Replacements in a nanobody against a Curtobacterium PASTA domain-containing protein

The site on this PASTA domain-containing protein from Curtobacterium sp. 9128 posed a problem of mixed chemistry. Its strands and bordering loops set aromatic and aliphatic side chains among charged and polar ones, so a binder had to cover nonpolar surface without stranding a charge. Every structure and outcome here reflects a computed view of the interface, with nothing measured at the bench.

Target sequence: MPVKAARSQAESEFKTVVALAPGTWPDGVPAPVPNDCTVEGRKGVQFTCFVEADAPDDPKRLANDAKKHWTDQGYELTETEKHIDEATGAIYAVVAKADGKPSASMSASKIRAHVYVNSICVPGDPDEYR

Starting nanobody: QVQLVESGGGLVQAGGSLRLSCAASGITVSSYIMGWYRQAPGKERELVAGIIQGSSSAYYADSVKGRFTISRDNAKNTVYLQMNSLKPEDTAVYYCAAYKPDDFLGEYWGQGTQVTVSS

Numbering ran sequentially along each chain, not by an antibody scheme. All replacements were in the binder, each made on the current lead, which at first was the starting nanobody.

1. Q53D was a predicted gain for binding. In CDR2, the glutamine had hydrogen-bonded to target T48, whereas the shorter aspartate lay against target Y116 and hydrogen-bonded to it. That pairing apparently outweighed the loss of a salt bridge from binder R45 to target D85 and a contact from binder I52 to target V33. This variant became the current lead.

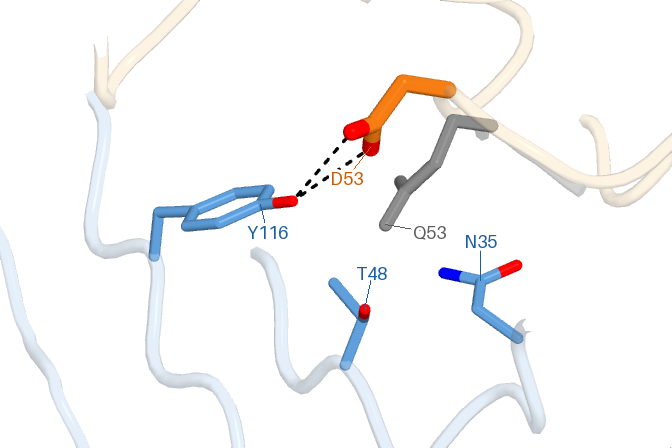
Q53D is shown with target N35, T48 and Y116, with the old side chain gray, the new one orange and target residues blue. Here and below, any dashes link polar atoms that lie close in one sampled model; the text follows the consensus of the predictions, so the two can differ.

2. S55F seemed, in the model, to diminish affinity sharply. The CDR2 serine had only grazed target V33, P34, N35 and R130, and with phenylalanine no reliable binding arrangement emerged. A large ring may not have fitted this edge of the site. The variant was dropped.

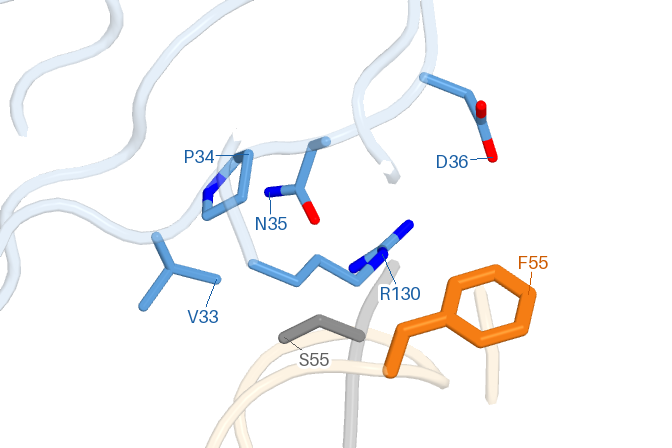
S55F is laid onto the earlier design's pose, near target V33, P34, N35, D36 and R130.

3. Swapping in D102L left a much weaker predicted binder. The CDR3 aspartate had made no consistent contact with the target, yet the leucine variant could not be placed with confidence. The contacts did not explain this, and the current lead stood.

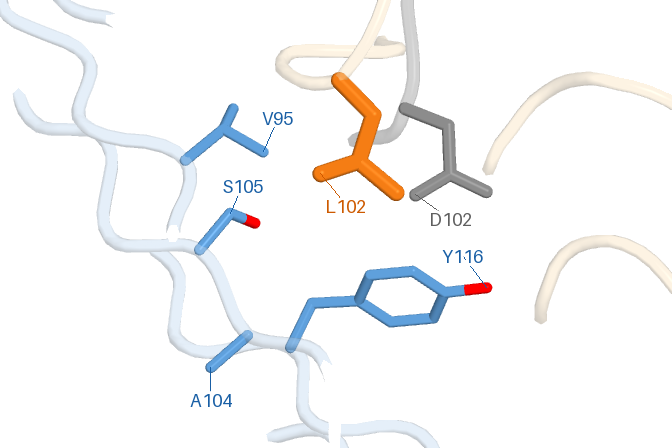
D102L is shown with target V95, A104, S105 and Y116.

4. As a result of I33L, predicted affinity decreased steeply. The CDR1 isoleucine had rested against target F50 and Y116, and leucine gave no dependable complex. Since the two are isomers, the fit against these rings probably depended on where the side chain branched. Isoleucine stayed.

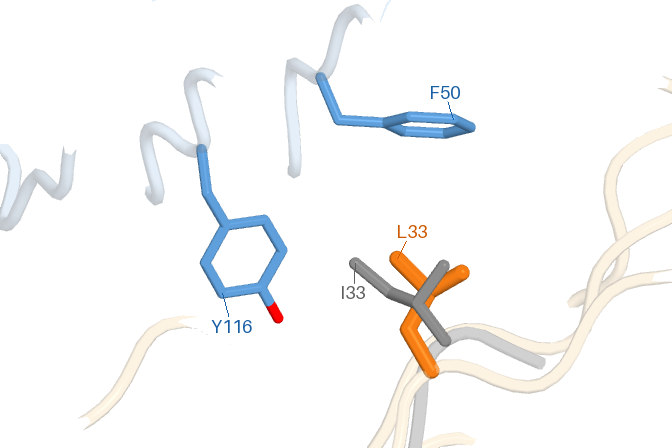
I33L is shown with target F50 and Y116.

5. When the binder took on E107I, its modelled engagement with the target was badly impaired. The CDR3 glutamate had touched target I91 and formed a salt bridge with target R112, while the variant had no well-defined placement. Isoleucine offered nonpolar surface but no counter-charge for the arginine, the likely reason. It was not kept.

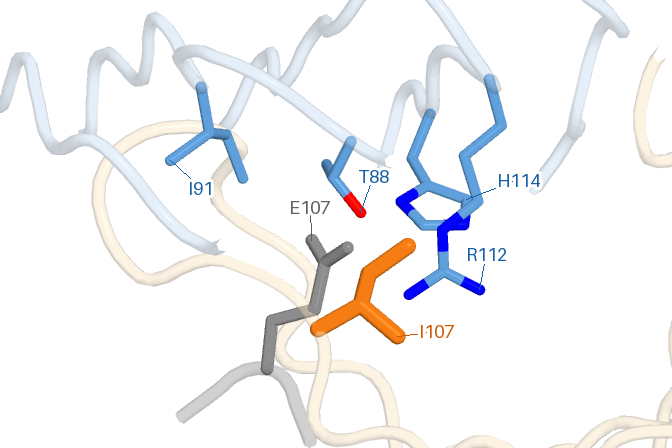
E107I is laid onto the earlier design's pose, near target T88, I91, R112 and H114.

6. S55D+L105I+E107L was a large predicted loss for binding. Binder S55 had brushed the target around V33, binder L105 had leaned on target K82, and binder E107 had paired with target R112. No trustworthy complex remained. Removing the salt bridge again was a plausible cause, but the replacements could not be judged separately, and all were discarded.

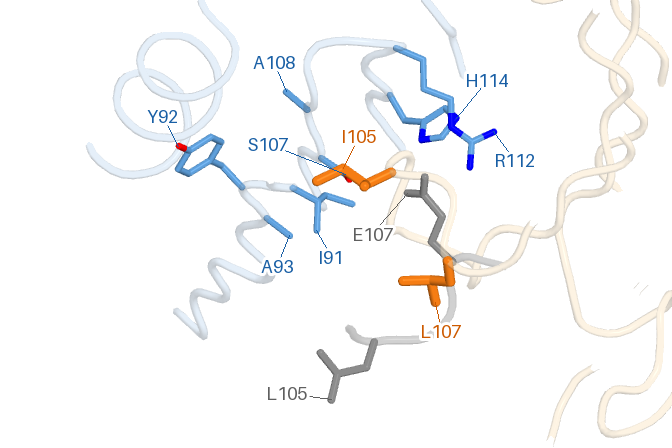
E107L and L105I are laid onto the earlier design's pose, near target I91, Y92, A93, S107, A108, R112 and H114.

7. Y99Q seemed to diminish computed affinity greatly. The CDR3 tyrosine had lain against target S107 and H114, and with glutamine the docking became uncertain. An amide can form hydrogen bonds but presumably could not replace a broad aromatic face beside the histidine. Tyrosine was retained.

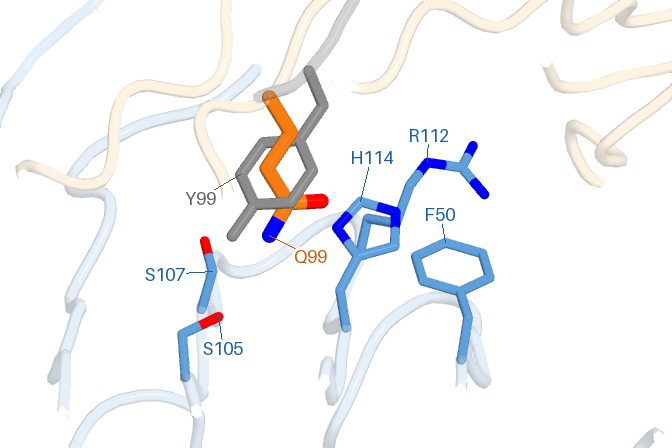
Y99Q is shown with target F50, S105, S107, R112 and H114.

8. Swapping in I52T made the nanobody a far weaker predicted binder. Both CDR2 side chains touched target F50, though threonine offered the ring less nonpolar surface. Binder L47 lost a backbone hydrogen bond to target D54, while binder Y37 and E107 gained contacts with target I111 and I84, respectively. These shifts only partly explained so large a drop. The current lead was unchanged.

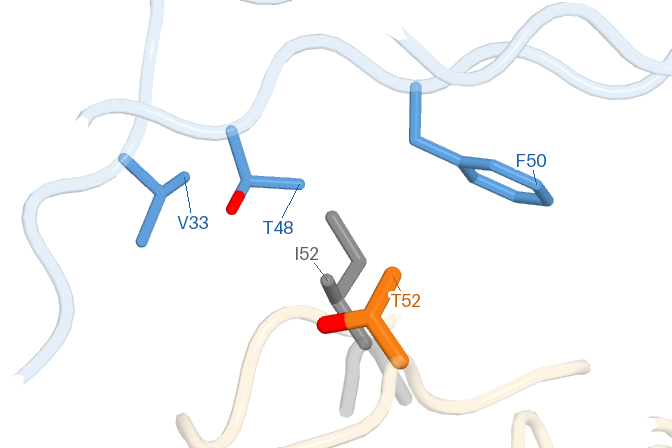
I52T is shown with target V33, T48 and F50.

9. With Y99R, predicted affinity decreased markedly. The tyrosine's contacts with target S107 and H114 gave way to an unresolved binding mode. Arginine lacked the ring, as glutamine had, and may also have been repelled by target R112. It was set aside.

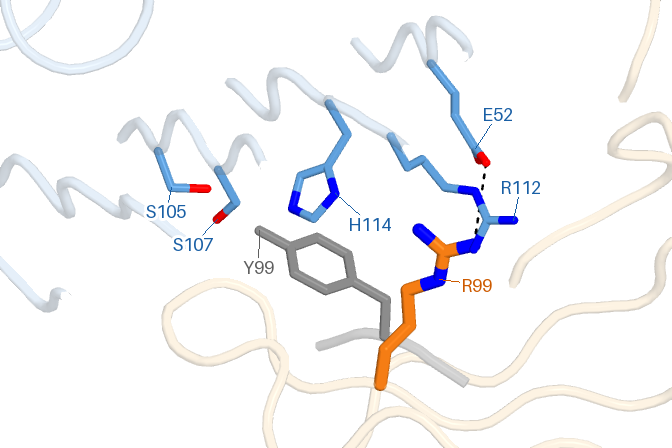
Y99R is shown with target E52, S105, S107, R112 and H114.

10. Once the binder took on I33Y, its expected engagement was severely impaired. Isoleucine had fitted against target F50 and Y116, but tyrosine yielded no credible arrangement. Together with I33L, this suggested a space suited to a compact, β-branched side chain. The variant was not carried forward.

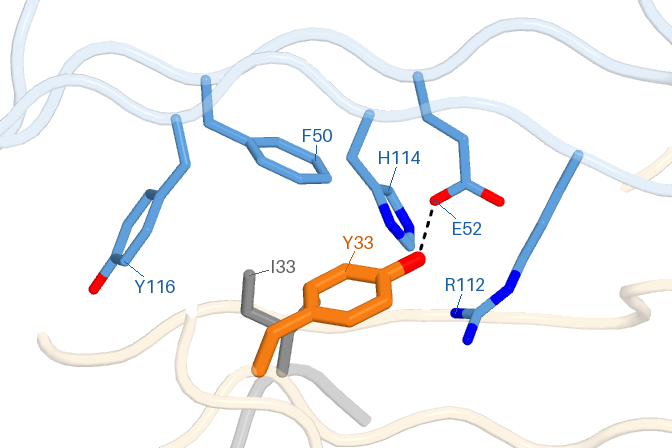
I33Y is shown with target F50, E52, R112, H114 and Y116.

11. Y99T was a heavy predicted loss for binding, with no reliable complex. Threonine kept a hydroxyl but was probably too short to cover target S107 and H114 as tyrosine had. The missing aromatic ring was common to Y99Q, Y99R and Y99T, and the current lead kept its tyrosine.

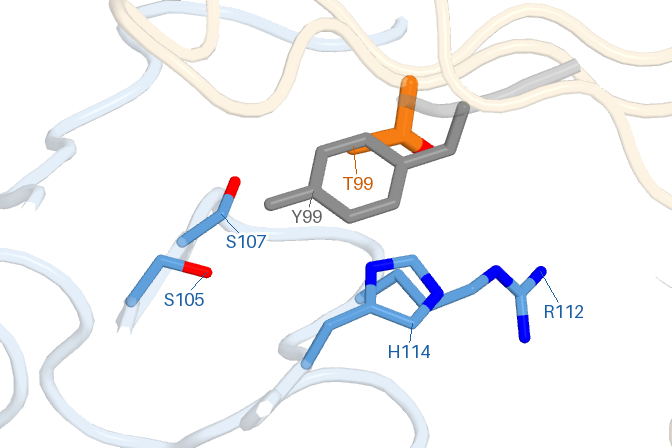
Y99T is shown with target S105, S107, R112 and H114.

12. S56D+F104I+L105N seemed to enhance modelled affinity. In CDR3, F104 had covered target T78, T80, A93 and V95, and isoleucine kept these while also reaching target E79 and V94. Binder N105 only skimmed target K82, where leucine had rested, and CDR2 position 56 had no lasting target contact as either residue. A closer aliphatic fit on the strands was a possible reason, though no replacement was isolated. Together they formed the new current lead.

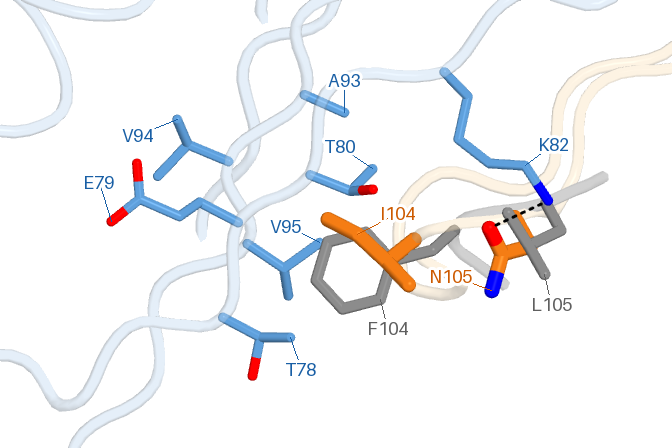
F104I and L105N are shown with target T78, E79, T80, K82, A93, V94 and V95.

13. Swapping D102L into this background gave a stronger predicted binder. The aspartate had barely reached target V95 and K97, whereas leucine settled against target S103, A104 and Y116, plausibly burying nonpolar surface. Binder Y37 gained contact with target I111, and binder P101 lost a backbone hydrogen bond to target S105. The same replacement had fared badly in variant 3, so the intervening changes, perhaps those in CDR3, appeared to have accommodated it. It joined the current lead.

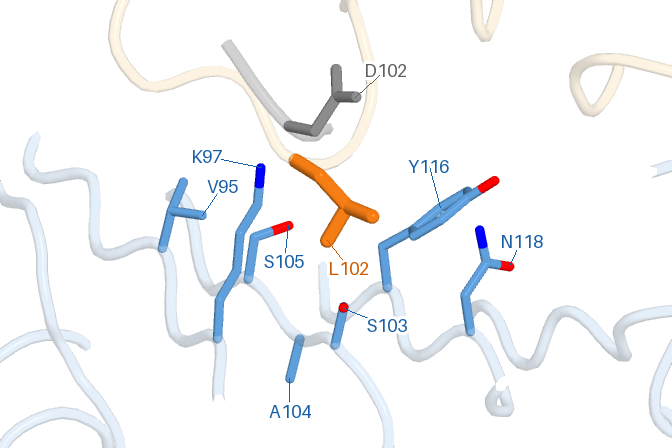
D102L is shown with target V95, K97, S103, A104, S105, Y116 and N118.

14. As a result of A58G, predicted affinity increased. Neither residue at this CDR2 position held a contact with the target. Elsewhere, binder I52 and S55 came against target V33, and binder Y99 exchanged its contact with target S107 and hydrogen bond to target S105 for contact with target R112. The effect was presumably indirect, with glycine's backbone freedom letting the loop reseat. This variant became the current lead.

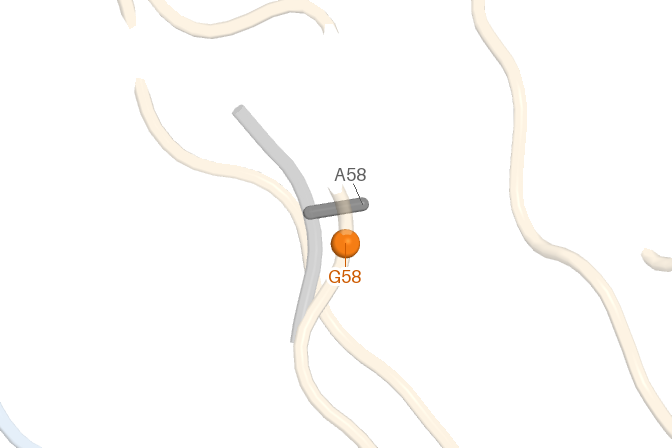
A58G is shown with no target residue close enough to be drawn.

15. When the binder took on E107W, its predicted engagement was greatly impaired. Glutamate had touched target I84 and paired with target R112, while tryptophan lay against target R112 and H114. Binder Y99 gained hydrogen bonds to target S105 and H114, and binder W109 reached target R112. However, binder Y37, Y99 and L102 lost contacts with target I111, R112 and N118, respectively. As with the other nonpolar residues tried here, the missing salt bridge was the likely cost. Glutamate stayed.

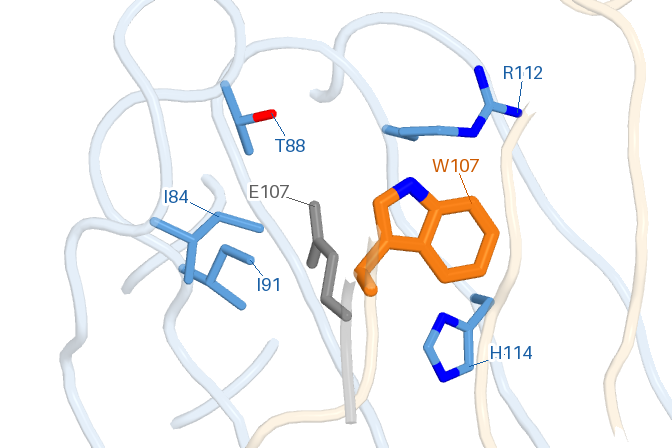
E107W is shown with target I84, T88, I91, R112 and H114.

The best design was variant 14, carrying Q53D+S56D+A58G+D102L+F104I+L105N. It was predicted to bind far better than the starting nanobody, with a confidently modelled interface.

Final nanobody: QVQLVESGGGLVQAGGSLRLSCAASGITVSSYIMGWYRQAPGKERELVAGIIDGSDSGYYADSVKGRFTISRDNAKNTVYLQMNSLKPEDTAVYYCAAYKPLDINGEYWGQGTQVTVSS

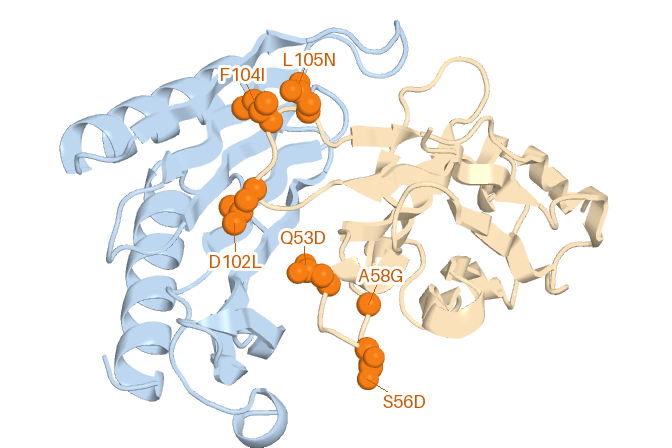
The whole final complex is shown with the target pale blue, the binder pale orange and side chains that differ from the start as orange spheres.

The predictions favored aliphatic binder side chains against the target's aromatic patch: I33 on F50 and Y116, and I52 on V33 and F50. They also favored binder D53 hydrogen-bonded to target Y116, an aromatic binder Y99 against target R112 and H114, and an acidic binder E107 paired with target R112. Binder L102, beside target A104 and Y116, was favored only after S56D+F104I+L105N, which set binder I104 across target T78, T80, A93 and V95. Glycine suited binder position 58. Binder Y37 and Y59 hydrogen-bonded to target E52, and binder E44 paired with target K110, though none of these was varied. The models disfavored reshaping or enlarging binder I33, making I52 polar, putting a bulky ring at position 55, removing the ring of Y99, and trading the charge of E107 for nonpolar contact.